Mutations in a minibinder against an antibiotic biosynthesis monooxygenase

The target was the antibiotic biosynthesis monooxygenase of an Oscillospiraceae bacterium.

Target sequence: MSEVKNIHKKGDNIMTPYTIYVIYSCIPGKREAFLQAMADAGIAEKVRAEDGCIFYDYYIPLDNDNDILLLEKWESKEHQQKHCEQPHMALLRSMKPEYVADGRMGEFKLL

Starting binder sequence: MKYAVAYEDSDGELYVTLVDSKEELLKAIKEIAKAVEEDGLKIRKIKVLRNIEEGGVFELDFVPVNGEVTKEKFEALLEKVEKLR

Predicted structure:
């Protein structure tokens, strides 16, 4: 009898893609070594195989030798949260002190 | 995608356009410049980036902008992009 109200709430809920950026500011001279270490560990390949991963791509800026921009898109925030719990993400976190001096992350708007 | 154009607005929000060609890259940069000049968009930073998996290595000699990005900075950026590859 009152179940119709719950259906309307669900009917409005369209999947909301979740887009995350990460900037690694690598220790000078270490950027390419970090990229290689992540490739050797298969980090991006394993992330791209996760449920809900739409893309997970590395970009290097035209204007410096130390930064990596990682762009991620997930089918939902919940998929990205599960991604953070994966063993290959724990491995990545353990690798970072050797290569990365500073990091920044947040949401971005994909235009 | 081969290239990213990323800009940060005055509130610190990051916006990204992904494109697959130099021609699309130039167009994207020009559209942002137009929005700054004509529509009052205020941006603090703009970067052009290359996907590491799309091949090619290039050397770059561009100083990042701190503060509000001006028309002159867009012109300099377009010149560097024209020289890609």
């Amino acid at each position: 009898m009152s179940e119709v109200k719950n259906i309307h709430k669900k009917g409005d809920n369209i999947m909301t893609p979740y887009t995350i950026y990460v900037i690694y500011s690598c220790i000078p001279g270490k950027r390419e070594a970090f990229l290689q270490a992540m490739a050797d560990a298969g980090i991006a390949e394993k992330v791209r195989a996760e449920d809900g991963c739409i893309f997970y791509d590395y970009y290097i800026p035209l204007d410096n030798d130390n930064d990596i921009l990682l762009l991620e898109k997930w089918e939902s925030k919940e998929h990205q949260q599960k991604h953070c719990e994966q063993p290959h993400m724990a491995l990545l976190r353990s690798m970072k002190p050797e290569y990365v001096a500073d990091g920044r992350m947040g949401e971005f708007k994909l235009l | 995608m081969k290239y990213a154009v990323a800009y940060e607005d005055s509130d610190g929000e990051l916006y990204v356009t992904l494109v697959d060609s130099k021609e699309e890259l130039l167009k994207a940069i020009k559209e942002i410049a137009k929005a700054v000049e004509e529509d009052g968009l205020k941006i603090r930073k703009i970067k052009v980036l290359r996907n590491i998996e799309e091949g090619g290595v290039f050397e770059l000699d561009f100083v990042p902008v701190n503060g509000e990005v001006t028309k002159e900075k867009f012109e300099a950026l377009l010149e560097k992009v024209e020289k890609l590859r």

All structures and effects described here were predicted by a model rather than measured, and real binding may differ.

(1) With leucine in place of the binder's Phe62, computed binding was essentially unchanged. The phenylalanine, in a loop, had rested against target Asp63; leucine kept that contact and also reached target Leu62. The aromatic ring therefore seemed dispensable. The starting design remained the template, the best design so far, on which each new variant was built.

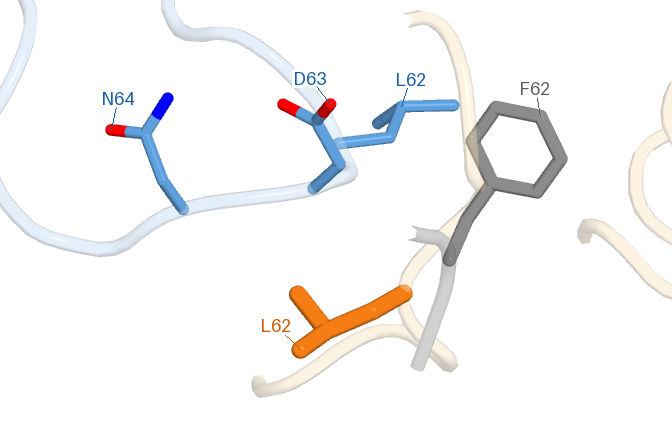
Leucine in place of binder Phe62 near target Leu62, Asp63 and Asn64, with the old side chain in gray, the new one in orange and target residues in blue. The close-ups each come from a single predicted structure, whose polar contacts are dashed; a bond that most other predictions lack is treated as absent in the text.

(2) A variant with phenylalanine in place of Leu49, methionine in place of Asn51 and glycine in place of Pro64 scored far below the template. In the template's third strand, Leu49 lay against target Tyr59, Ile60, Pro61 and Leu69, and Asn51 against Tyr59, while binder Pro64 met target Asp63 from a loop. The variant could not be placed reliably on the target. A ring at position 49 may have been too bulky, but no mutation could be singled out.

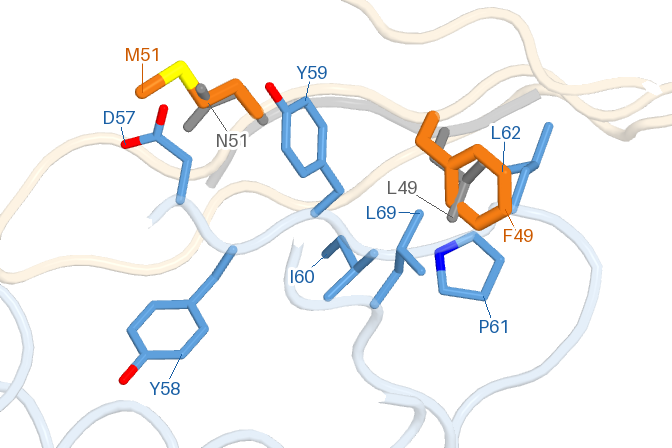
Phenylalanine in place of binder Leu49 and methionine in place of Asn51, with target Asp57 to Leu62 and Leu69.

(3) Aspartate in place of Arg50, together with glutamate in place of Pro64, left computed binding about level. Binder residue 50 bonded to target Ile60 through the backbone, and this hydrogen bond survived the charge reversal. Glu64 gave up the proline's contact with target Asp63. Neither original side chain appeared essential, and the template was retained.

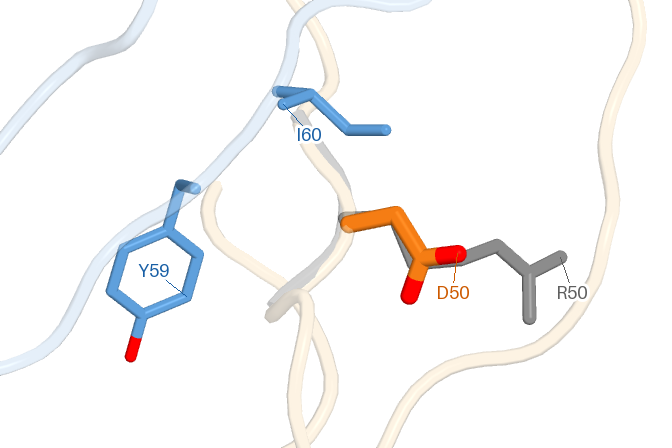
Aspartate in place of binder Arg50, with target Tyr59 and Ile60.

(4) Tyrosine in place of Met1, phenylalanine in place of Asn51 and alanine in place of Ile52 gave what was expected to be a weaker binder. Tyr1 lost the backbone hydrogen bond to target Tyr59, while Phe51 added a contact with target Asp57. Binder Ile52 had reached from a loop to target Leu35, Tyr58 and Ile60; alanine kept the backbone bond to Tyr58 but no longer met Ile60. Poorer filling of this hydrophobic patch may have contributed.

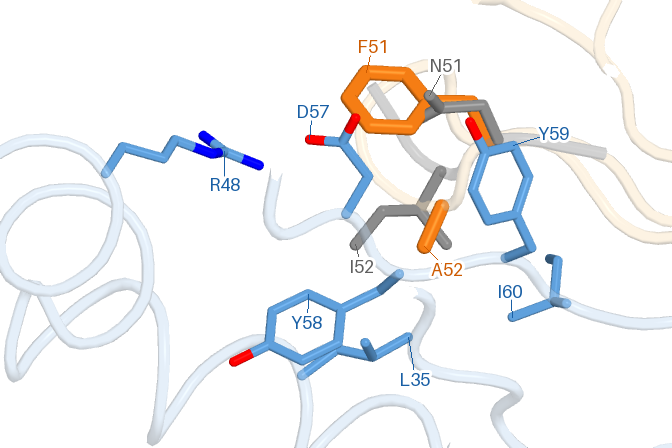
Alanine in place of binder Ile52 and phenylalanine in place of Asn51, with target Leu35, Arg48 and Asp57 to Ile60.

(5) Computed binding went up with leucine in place of Arg50 and arginine in place of Phe62. Binder Leu50 preserved the backbone bond to target Ile60 and added a nonpolar contact with target Leu62. Binder Arg62 stayed against target Asp63 and formed a salt bridge with Asp65 in the same acidic loop. Either mutation could have accounted for the gain, and both were carried into the new template.

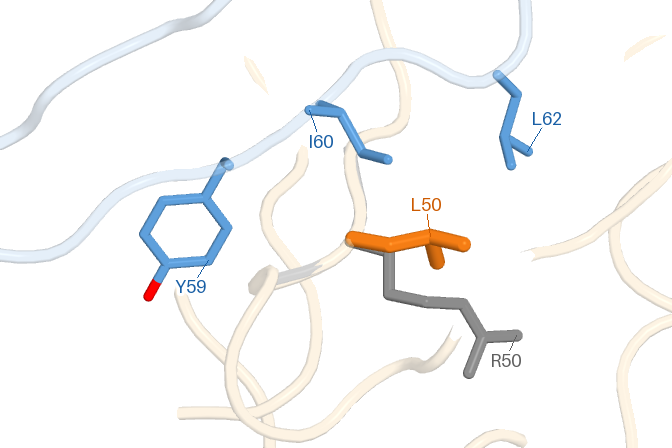
Leucine in place of binder Arg50, with target Tyr59, Ile60 and Leu62.

(6) Tyrosine in place of Lys2, with leucine in place of both Tyr3 and Ala4, sent computed binding sharply down. In the template's first strand, Ala4 sat against target Tyr59, which its two neighbours only grazed. The variant had no dependable bound structure. Three adjacent mutations might have disturbed the binder's own sheet as well as its fit.

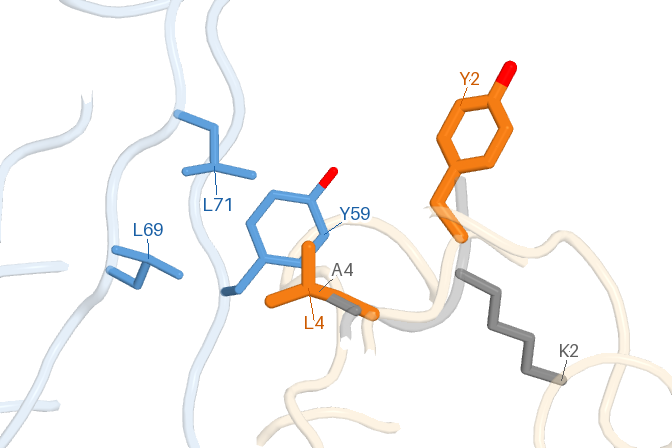
Leucine in place of binder Ala4 and tyrosine in place of Lys2, with target Tyr59, Leu69 and Leu71.

(7) The variant with lysine in place of both Leu50 and Ile52, and glutamate in place of Leu60, was expected to be a much weaker binder. Binder residues 50 and 60 lost most or all of their contact with target Leu62. Lys52 gained a salt bridge with target Glu32, but still lay among target Leu35, Tyr58 and Ile60, and binder Glu53 came close to the like-charged target Asp57. Placing charges against nonpolar surface probably cost more than the salt bridge returned.

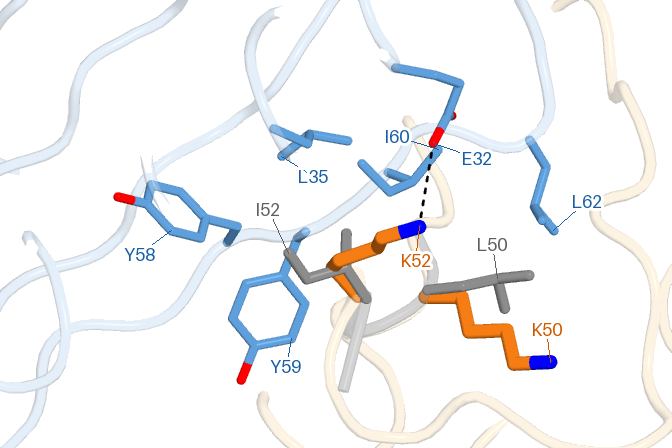
Lysine in place of binder Ile52 and Leu50, with target Glu32, Leu35, Tyr58, Tyr59, Ile60 and Leu62.

(8) Leucine in place of Ala4, on its own, scored below the template. The longer side chain extended beyond target Tyr59 to Leu69 and Leu71. However, binder Val16 lost its contact with Leu71, binder Met1 its hydrogen bond to Tyr59, and binder Glu8 its salt bridge with target Arg104. The added bulk apparently displaced neighbouring interactions, suggesting that this position needed a small residue.

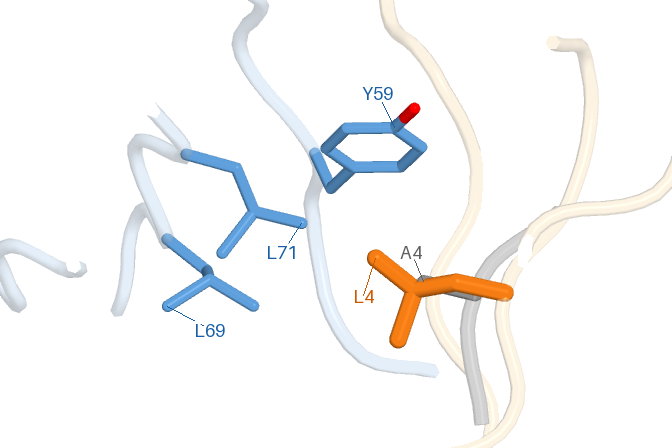
Leucine in place of binder Ala4, with target Tyr59, Leu69 and Leu71.

(9) Computed binding went down with phenylalanine in place of Leu14 and glutamine in place of Leu50. In the binder's second strand, Phe14 reproduced the leucine's contacts with target Tyr21 and Phe108 and its backbone bond to Lys109. Gln50 remained bonded to target Ile60 but no longer touched target Leu62. That lost contact was the visible difference, although the two mutations were not separated.

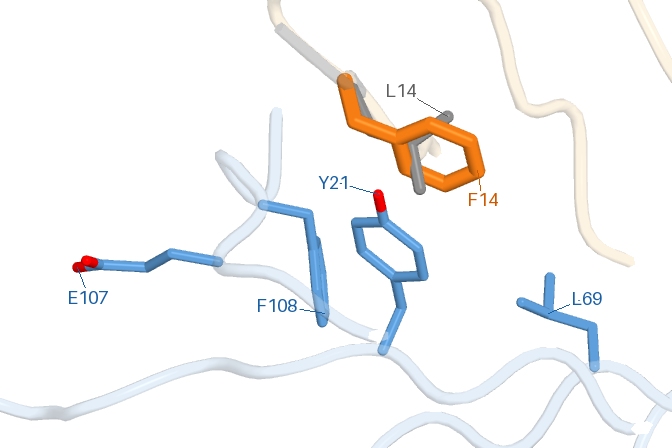
Phenylalanine in place of binder Leu14, with target Tyr21, Leu69, Glu107 and Phe108.

(10) Isoleucine in place of both Val48 and Leu49 scored well below the template. These third-strand residues kept all their partners: target Leu62 for the first, and target Tyr59, Ile60, Pro61 and Leu69 for the second. Elsewhere, binder Val16 parted from target Leu71, and binder Glu53 approached target Asp57. The contacts hardly explained so large a fall, though it suggested that side-chain shape mattered here as well as hydrophobicity.

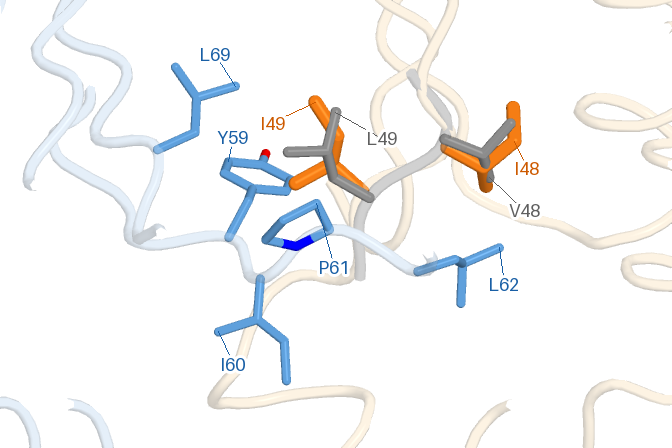
Isoleucine in place of binder Leu49 and Val48, with target Tyr59 to Leu62 and Leu69.

(11) Asparagine in place of Val48, phenylalanine in place of Leu50 and lysine in place of Glu53 produced a large drop in computed binding. Asn48 still touched target Leu62 but lost the backbone bond to it, and Phe50 lost leucine's contact with the same residue. Reversing the charge at binder position 53 removed the salt bridge with target Arg48, and the one between binder Lys47 and target Asp63 also disappeared. Strand pairing and charge pairing probably both suffered.

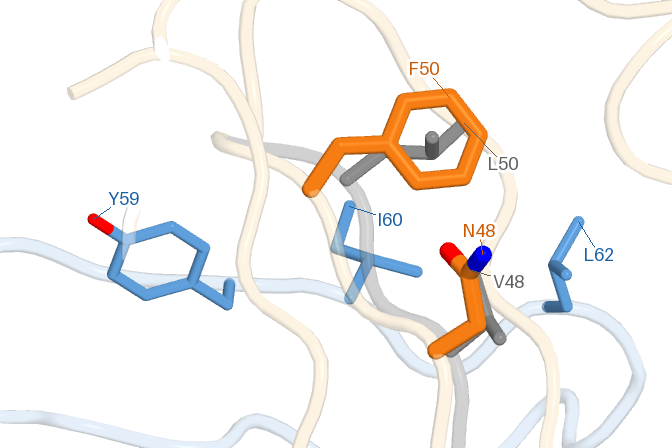
Phenylalanine in place of binder Leu50 and asparagine in place of Val48, with target Tyr59, Ile60 and Leu62.

(12) With glutamate in place of Lys2, the design was expected to be a weaker binder. Both side chains only brushed target Tyr59, so the contacts did not explain the result. Longer-range repulsion from the target's acidic residues was one possibility.

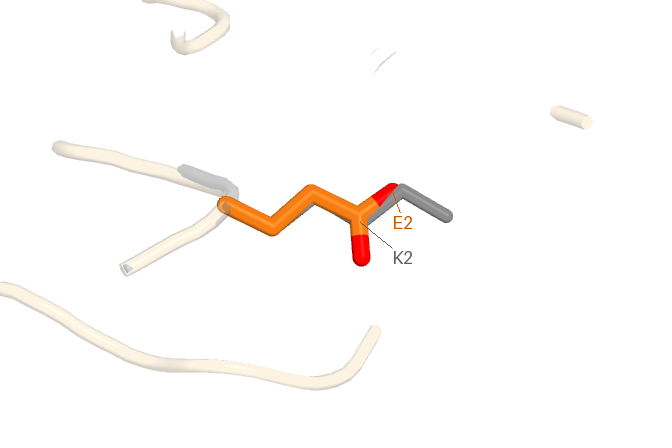
Glutamate in place of binder Lys2, with no target residue near enough to be drawn.

(13) A variant with phenylalanine in place of both Leu14 and Ile52, and arginine in place of Lys47, scored above the template. Binder Phe14 now reached target Leu69 as well as Tyr21 and Phe108. Arg47 formed a salt bridge with target Asp67, whereas lysine had paired with Asp63. Phe52 kept the contacts with target Leu35, Tyr58 and Ile60, perhaps covering that patch more fully. Phe14 had also been present in the lower-scoring variant 9, so its own contribution was uncertain. All three mutations entered the template.

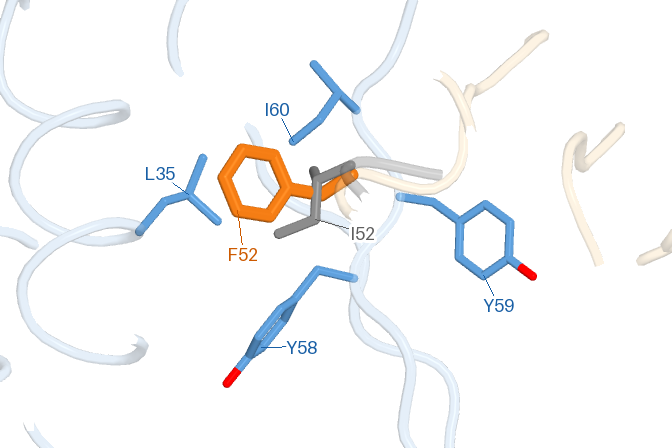
Phenylalanine in place of binder Ile52, with target Leu35, Tyr58, Tyr59 and Ile60.

(14) Asparagine in place of Arg62 raised computed binding. The binder's arginine had lain against target Asp65 and formed a salt bridge with it, whereas asparagine scarcely reached that residue. The contacts did not account for the gain, but the salt bridge was evidently not required; exposed ion pairs often contribute little because water competes for both partners. This variant became the template.

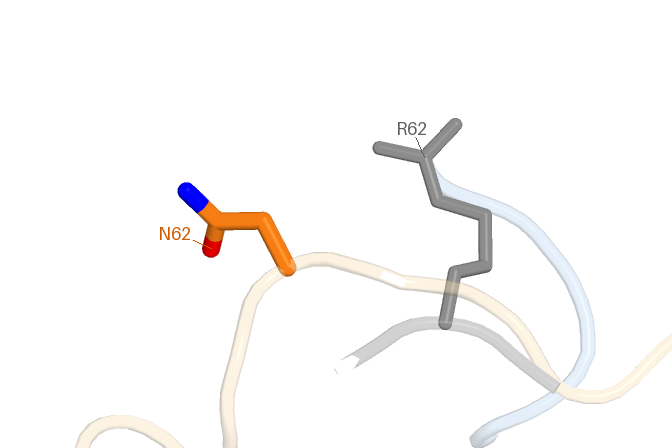
Asparagine in place of binder Arg62, with the old binder overlaid on the new pose and no target residue near enough to be drawn.

(15) Computed binding fell steeply with phenylalanine in place of Leu18, leucine in place of Phe52 and alanine in place of Val65. In the second strand, Phe18 added target Leu71 and Phe108 to its contacts with Phe55, Tyr59 and Leu110. Leu52 kept the same partners, but Ala65, in a loop, lost the backbone bond to target Leu62. Binder Arg47 left target Asp67 for Leu69 and the like-charged Arg104, and binder Leu49 lost target Ile60. Added contacts, including one between binder Thr17 and target Leu111, apparently did not offset the disturbance along the third strand.

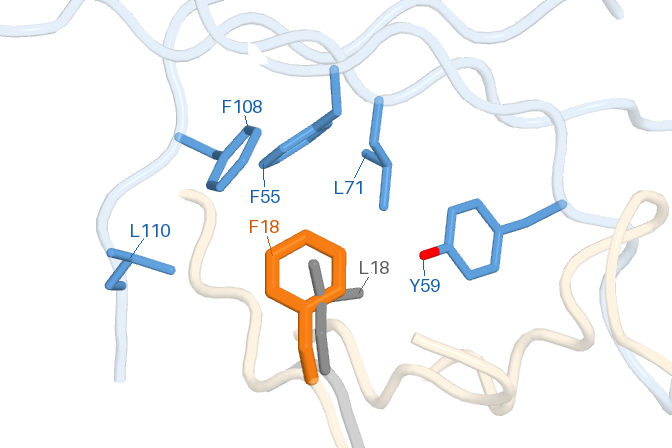
Phenylalanine in place of binder Leu18, with target Phe55, Tyr59, Leu71, Phe108 and Leu110.

(16) Tyrosine in place of Val16, leucine in place of Pro64 and arginine in place of Val65 scored far below the template. Tyr16 kept its backbone bonds to target Lys109 and Leu111 and added Leu69 to its contacts with Leu71 and Phe108. Binder residues 64 and 65 largely withdrew from target Leu62, Asp63 and Asn64, and binder Lys80 also left Leu62. Binder Glu8 lost its salt bridge with target Arg104, although a repulsion between binder Arg44 and Arg104 was relieved. Crowding at position 16 and release of the loop were both plausible causes.

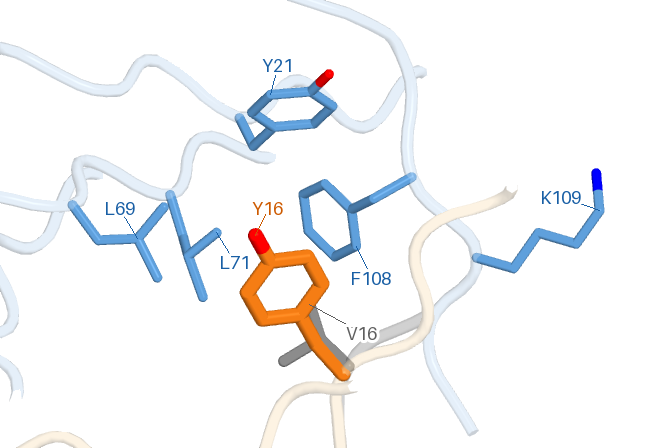
Tyrosine in place of binder Val16, with target Tyr21, Leu69, Leu71, Phe108 and Lys109.

The best design overall was variant 14, which carried Phe14, Arg47, Leu50, Phe52 and Asn62. It had a confidently predicted interface and was expected to be a much stronger binder than the starting design.

Final binder sequence: MKYAVAYEDSDGEFYVTLVDSKEELLKAIKEIAKAVEEDGLKIRKIRVLLNFEEGGVFELDNVPVNGEVTKEKFEALLEKVEKLR

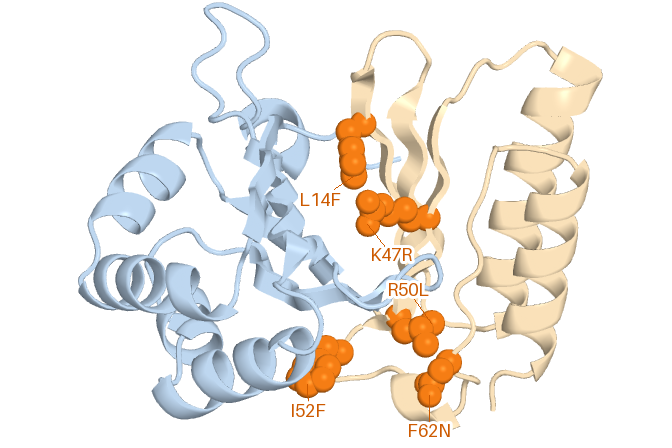
The whole final complex, with the target in pale blue, the binder in pale orange and the side chains that differ from the start as orange spheres.

The predictions favored a binder that paired its backbone with two stretches of the target: binder residues 14 and 16 with target Lys109 and Leu111, and binder residues 48, 50, 52 and 65 with target Tyr58, Ile60 and Leu62. The best-scoring design covered the nearby nonpolar surface with phenylalanine at position 14, facing target Tyr21 and Phe108, and at position 52, facing target Leu35, Tyr58 and Ile60. It kept a small alanine at position 4, valine at 16, 48 and 65, and leucine at 18, 49 and 50. Its salt bridges joined binder Arg47 to target Asp63 and Asp67, Glu53 to target Arg48, Glu8 to target Arg104 and Glu13 to target Lys109. At binder position 62, neutral asparagine was preferred to arginine.

The predictions disfavored leucine at binder position 4 and glutamate at position 2, each tested alone. On the less direct evidence of combined mutations, they also argued against aromatic rings at binder positions 16, 18 and 49, isoleucine at 48 and 49 together, a tiny or charged residue at 52, and any change that broke the backbone bonds to target Leu62. Extra contacts were a poor guide when they came at the expense of existing ones.